Mutating a minibinder against Cereibacter sphaeroides dUTPase

The target was deoxyuridine 5'-triphosphate nucleotidohydrolase (dUTPase) from Cereibacter sphaeroides.

Target sequence: MRPVVRVIREDWADAALPLPSYETAGAAGADLRANLPPESRAEGLVLAPLGRVLVPTGLRIEIPEGFEVQIRPRSGLALKHGISLPNSPGTIDSDYRGPLGVILVNLGAEPFRVAHGDRIAQMVVAPVVQAGFELVEGLGATARGAGGFGSTGTA

Starting minibinder: GEADDDYNPYEEGMGRMKTPEKLEAYKKALKSEIKFDKWMARRFKKDAAEFKKKGGGYKGNADRAEDDQKAAEKGIAKIEKVIKKIEAQ

Modelled complex:
């Protein structure tokens, strides 16, 4: 079943930026773009070495029950510039209604500029199940569990 | 918690700047970042107020917005401390 994520633009957001979209039919995540505060758009946000910020996308989302959104990195930023998402994967629950943002940290040696409109992360929509937890005194045996590593080789 | 408040990554970053030119670039980056964080803190404050006004099932969203506001304000304070240290040199 294909969930629908409802999206609102923040009142301050640049509406010319596209909504999240999948680049290919097989893409697992939709691209998220930085939607910077108006006064930061021309020059961008300069993230100091070891600095971290929550970068807004200019969106709020409503995720249908039974699903979550995970915020995941784009590999190019990590390898080339040392930019990480310290909470990756960032989990967004279906009852969250606040701003959709991306936490970035600069682990590089040089200042890094996030430009307005840059693709800074991807969002993955995934089904979720809540488990019940039952406290027990022992766990069931399995071929692996009973023998540890190499259980098939103990004979 | 209070132990987490003692670590200031911007002091560590300042210590890595080995030339006056790098230290000046670092200060400029800090000024860009603090301007951004101040804007974000104001928005989180507005969000928290909005969710509190809605009440009911929005309490969790209000609490999250307040936490985000506090985190931004702590970051601002850490950056301001380091800018002052750089300017005193």

All structures and mutation effects described here were computed, not measured.

The first variant, M14Y with R43Q, was predicted to hurt binding. The binder's Arg43 had rested against target Trp12, which the shorter glutamine hardly reached, while position 14 made no stable contact before or after. The binder also shifted, losing contacts from its Tyr10, Glu12 and Arg16, so the blame could lie with either mutation.

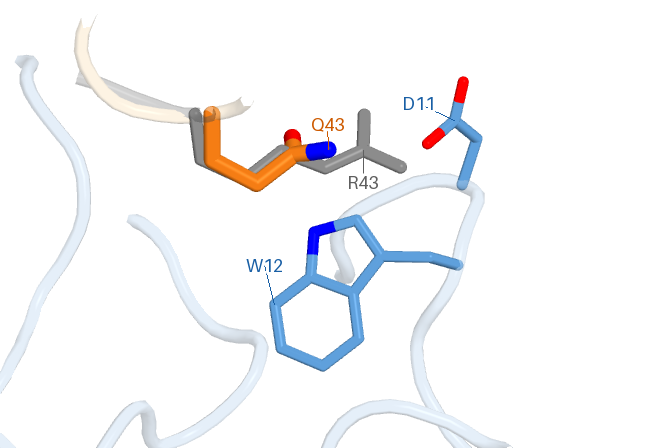
R43Q beside target Asp11 and Trp12, with the old side chain gray, the new one orange and target residues blue. Here and below, any dashes link polar atoms that lie close in one sampled model; the text goes by what most predictions agree on, which may be fewer bonds.

Modelling F36N suggested poorer binding than the starting design, which remained the baseline. Phe36, on the binder's third helix, had covered a hydrophobic patch of target Pro37, Leu45, Val53, Leu54 and Pro56. Asparagine hydrogen-bonded to the Leu54 backbone but let go of both prolines, apparently a poor trade in this setting.

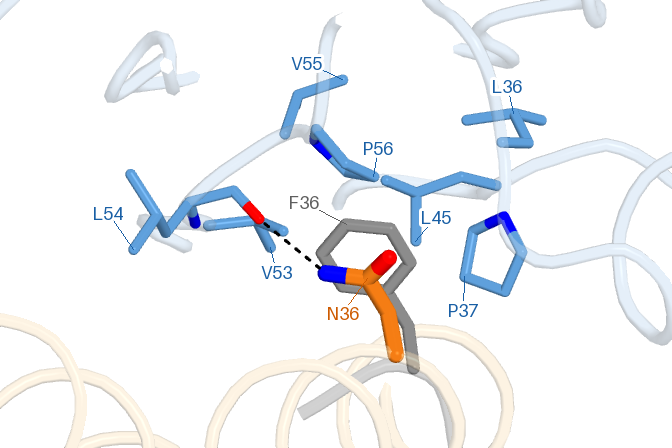
F36N among target Pro37, Leu45, Val53, Leu54 and Pro56.

With K38R, predicted affinity rose, and this variant became the baseline. Neither lysine nor arginine held a steady contact with the target, and binder Glu50 lost its salt bridge to target Arg60. The contacts did not explain the gain.

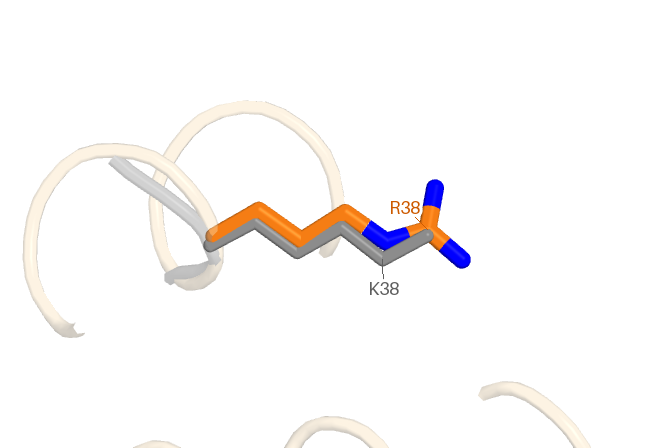
K38R, with no target residue near enough to draw.

G13M with F51Y was probably indistinguishable from the baseline in predicted binding, and was not kept. Binder Met13 settled against target Pro49 and Leu50, which glycine had only grazed. Tyrosine, however, loosened the contact that binder Phe51 had made with target Arg97 and Gly98. The two effects may have cancelled.

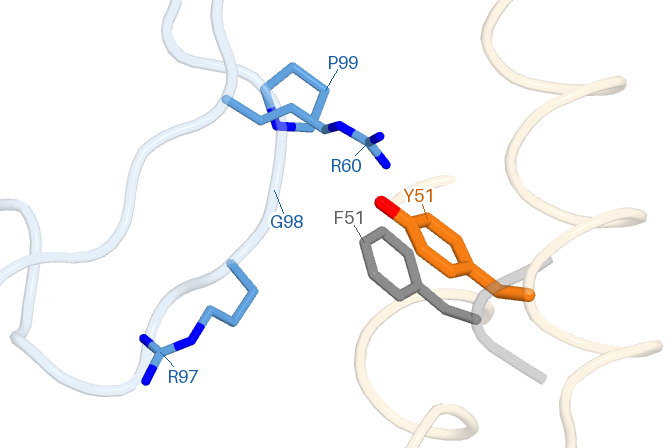
F51Y near target Arg60, Arg97, Gly98 and Pro99.

S32A with N61Q seemed to hurt binding in the prediction. Alanine, lacking a hydroxyl, lost the hydrogen bond from binder Ser32 to the backbone of target Val46. On the binder's fourth helix, Gln61 kept a hydrogen bond to the target backbone at Gly98 but lost the one at Arg97. The binder moved as well, and either loss could have mattered.

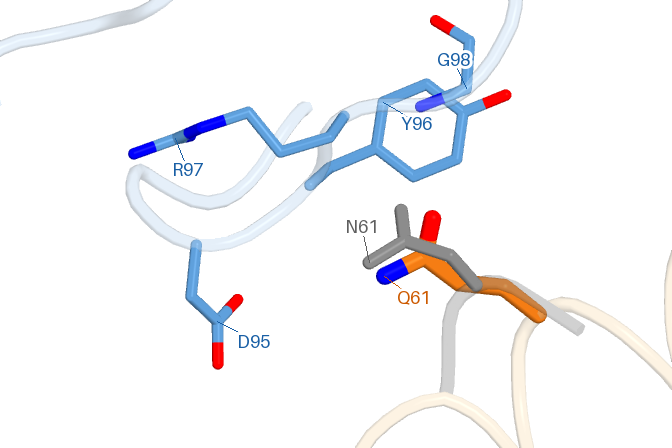
N61Q beside target Asp95, Tyr96, Arg97 and Gly98.

Modelling S32V alone also suggested poorer binding. Like alanine, valine gave up the hydrogen bond to target Val46 and lay against target Glu43 instead. The site therefore appeared to favor serine's small, polar side chain over a nonpolar one.

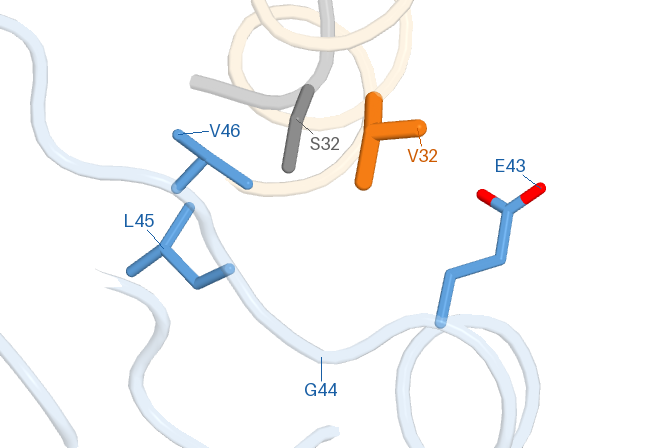
S32V near target Glu43, Gly44, Leu45 and Val46.

With W39Y, computed affinity fell. The binder's Trp39 had spanned target Trp12, Pro37, Pro38 and Glu39, whereas tyrosine reached only Pro37 and Glu39. Keeping an aromatic ring was evidently not enough to preserve the fit.

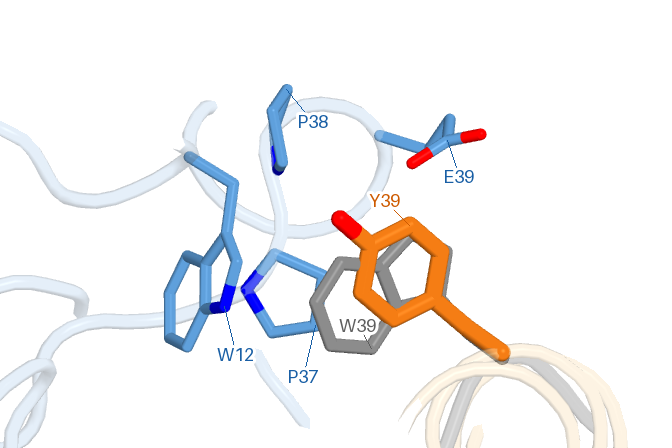
W39Y beside target Trp12, Pro37, Pro38 and Glu39.

R16I came out probably level with the baseline in predicted binding, and was left behind. Binder Arg16 had leaned on target Leu50, and the shorter isoleucine found no lasting partner. That contact, from the binder's second helix, appeared dispensable.

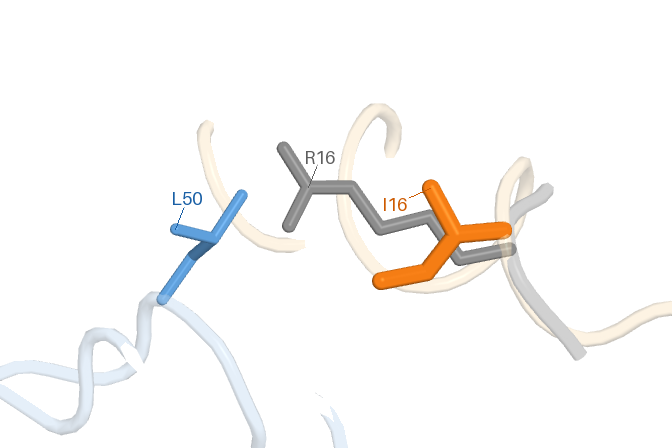
R16I next to target Leu50.

W39I with R43I was predicted to help binding, and both joined K38R in the baseline. Binder Ile39 touched target Pro37 and Glu39, while position 43 switched from target Trp12 to Pro37, which binder Met40 now reached too. Gathering aliphatic side chains around the proline ring may have helped, though neither mutation was tested alone. Isoleucine at 39 kept the same partners as the unsuccessful tyrosine, so losing Trp12 could not by itself decide the outcome.

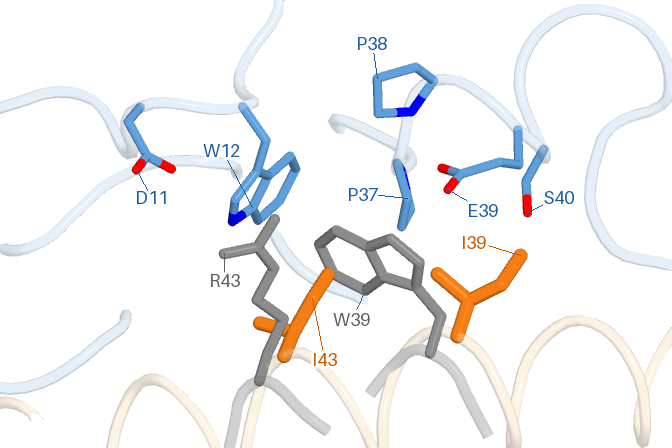
W39I and R43I around target Trp12, Pro37 and Glu39.

Modelling F36P with F51Y suggested far poorer binding, and the binder could not be placed reliably on the target. Proline lacks the backbone NH that a helix needs, so it plausibly disrupted the third helix while also removing Phe36's hydrophobic contacts. A contribution from F51Y could not be excluded.

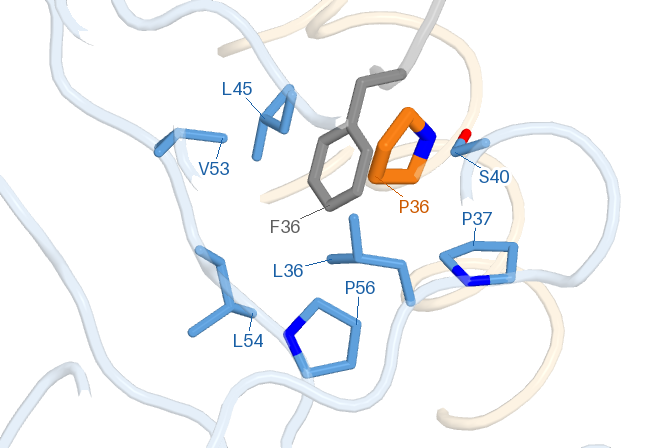
F36P with target Pro37, Leu45, Val53 and Pro56.

With Y7I, I39N and R64F, predicted affinity fell sharply. Binder Asn39 still touched target Pro37 and Glu39, but brought a polar amide to the proline's nonpolar ring. Binder Phe64 engaged target Arg52, Val53 and Leu54, where arginine had only brushed target Tyr96, and position 7 lost its faint contact with target Leu50. The salt bridge from binder Asp47 to target Arg60 also disappeared, leaving several possible causes.

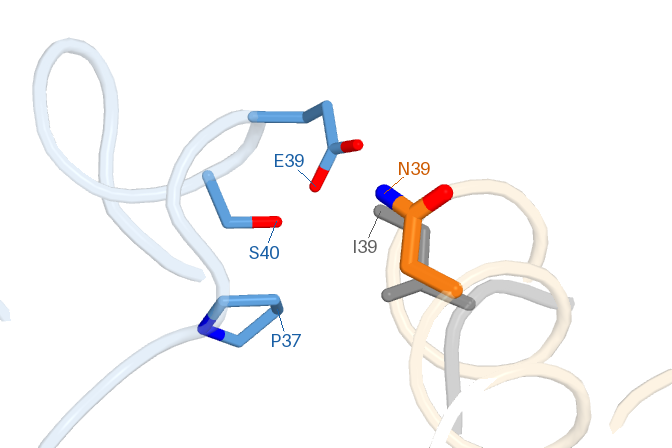
I39N beside target Pro37, Glu39 and Ser40.

The variant combining Y26I, F36W and I39K was predicted to be much looser than the baseline. Binder Trp36 reached target Trp12 and binder Lys39 formed a salt bridge with target Glu39, while position 26 lost target Pro49. The binder shifted, breaking its Ser32 hydrogen bond to target Val46. Attractive local contacts may have come at the expense of the overall fit.

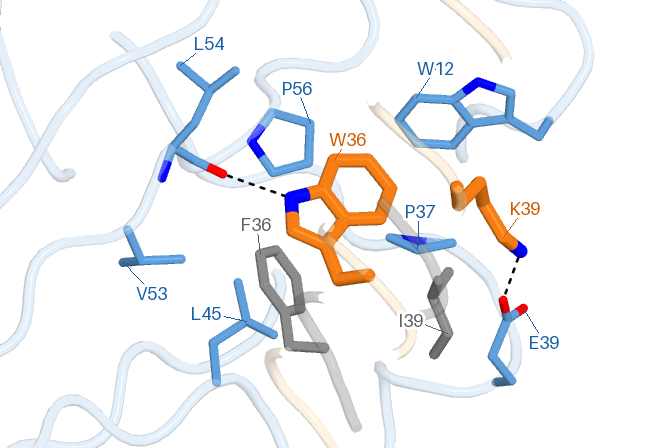
F36W and I39K near target Trp12, Pro37, Glu39, Leu54 and Pro56.

M40L with F44M seemed to hurt predicted binding badly. Binder position 40 kept target Pro56 but traded Pro37 for Leu54, and binder Ile43 lost Pro37 too. Position 44 still met target Leu54, now without a ring. Both replacements were hydrophobic, which suggested that shape mattered on this patch.

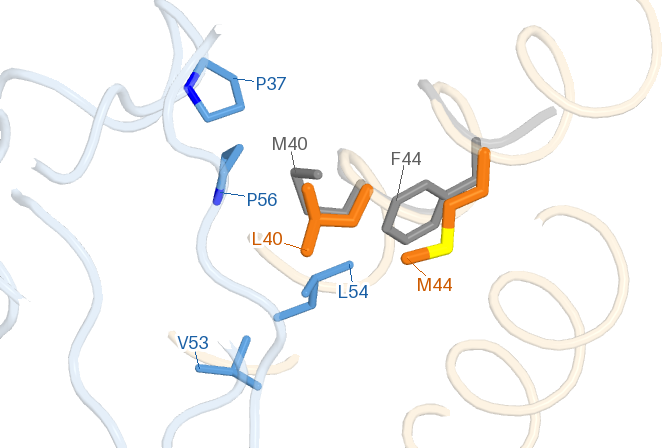
M40L and F44M against target Pro37, Val53, Leu54 and Pro56.

Modelling L30A, F36N and I43R together suggested slightly better binding, and all three entered the baseline. Binder Asn36 kept target Leu45 and exchanged its other hydrophobic contacts for a hydrogen bond to the backbone of target Leu54. The restored Arg43 returned to target Trp12, while Ala30, like leucine, only skimmed target Ala48. Binder Tyr10 and Lys35 gained hydrogen bonds to the target backbone at Arg52 and Glu39, respectively. F36N had been unfavorable alone, so either its effect depended on its neighbors or the other mutations outweighed it.

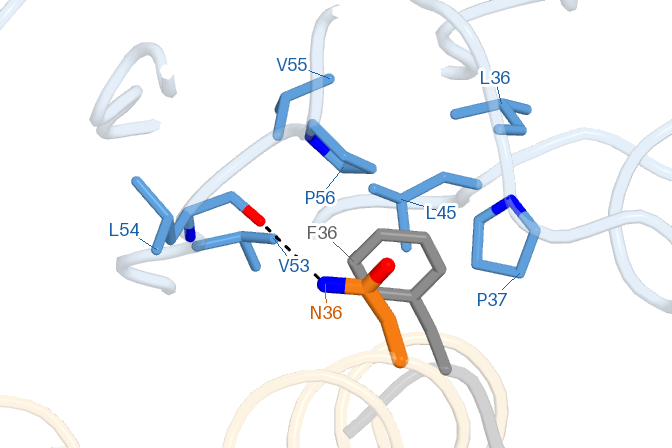
F36N beside target Leu45, Val53 and Leu54.

With Y10T, computed affinity dropped. Binder Tyr10 had lain against target Gly51 and hydrogen-bonded to the backbone of target Arg52. Threonine also carries a hydroxyl but was presumably too short to deliver it, and neighboring binder Pro9 lost Arg52 as well.

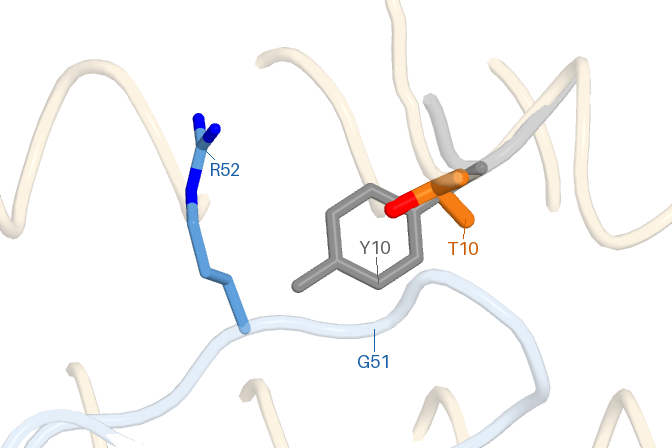
Y10T near target Gly51 and Arg52.

R43Q, now alone, was probably no tighter or looser than the baseline in the prediction, so arginine stayed. Glutamine again only grazed target Trp12, implying that this contact added little here. The first variant's loss may thus have come from M14Y or from its different surrounding sequence.

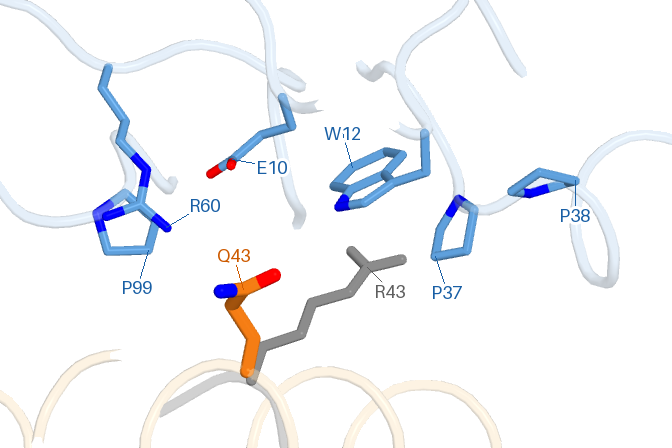
R43Q among target Glu10, Trp12, Arg60 and Pro99.

P9V, D37F and N61W together were predicted to hurt binding greatly. Binder Asn61 had hydrogen-bonded to the target backbone at Asp95 and Arg97, and bulky tryptophan kept only the first bond. Binder Val9 retained target Arg52 and added Leu50, while Phe37, like the aspartate before it, made little contact. Losing the Arg97 bond echoed N61Q, though neither mutation was isolated.

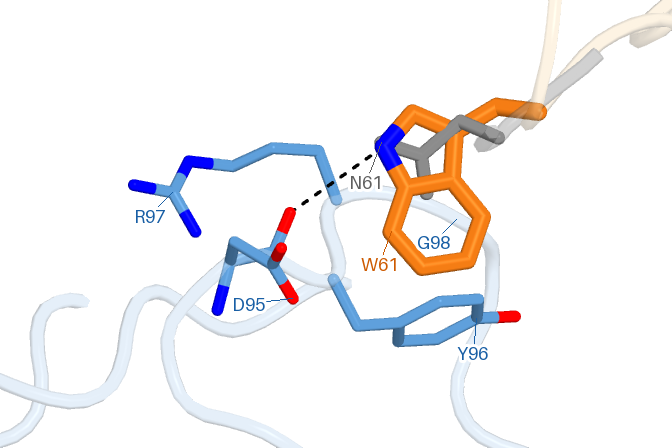
N61W beside target Asp95, Tyr96, Arg97 and Gly98.

Modelling A30M with F44M suggested far weaker binding and gave no trustworthy arrangement of the complex. Binder Ala30 had sat at the edge of target Ala48, and binder Phe44 had covered target Leu54 and Pro99. Both variants containing F44M fared badly, hinting that the ring mattered, but each carried a second mutation.

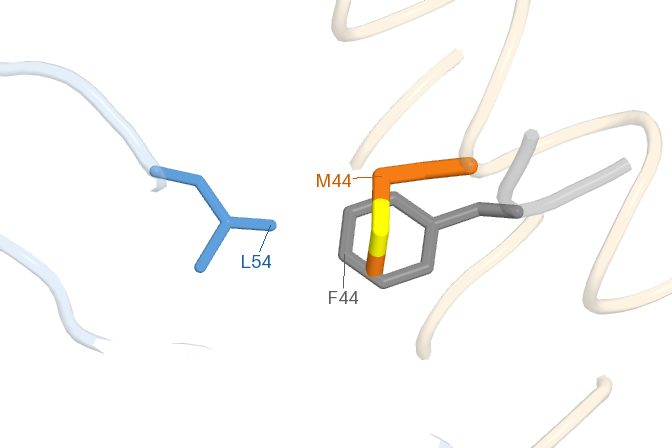
F44M near target Leu54, with the old binder overlaid on the new pose.

The best design carried L30A, F36N, K38R and W39I, with Arg43 restored. Its interface was modelled with confidence, and its predicted binding was far better than the starting design's.

Final sequence: GEADDDYNPYEEGMGRMKTPEKLEAYKKAAKSEIKNDRIMARRFKKDAAEFKKKGGGYKGNADRAEDDQKAAEKGIAKIEKVIKKIEAQ

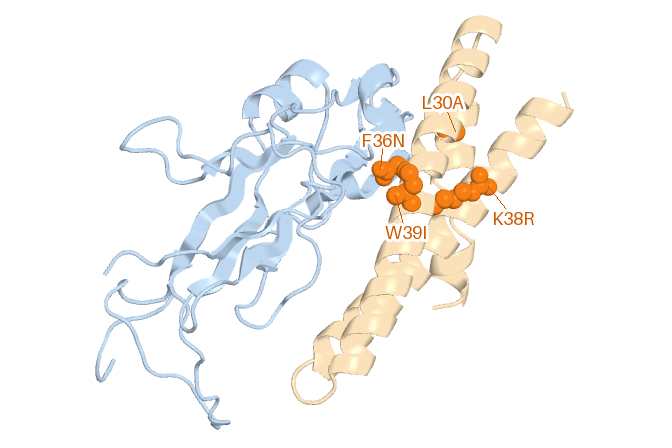
The final complex, with the target pale blue, the binder pale orange and side chains that differ from the start as orange spheres.

Overall, the predictions favored a binder that hydrogen-bonded to this target's exposed backbone. The clearest cases were binder Ser32 at target Val46 and binder Tyr10 at target Arg52, with less direct support for binder Asn61 at target Arg97. Binder position 36 worked as phenylalanine on the hydrophobic patch or, in the final setting, as asparagine bonded to target Leu54.

Around those bonds, they favored well-fitted hydrophobic side chains, though the evidence came mostly from combined mutations: binder Ile39 on target Pro37, Met40 on target Pro56, and Phe44 on target Leu54 and Pro99. Binder Arg38 helped for no visible reason, and positions 16 and 43 tolerated change. The predictions argued against nonpolar residues at 32, threonine at 10 and tyrosine at 39, and more tentatively against proline or tryptophan at 36, asparagine or lysine at 39, methionine at 44 and larger side chains at 61.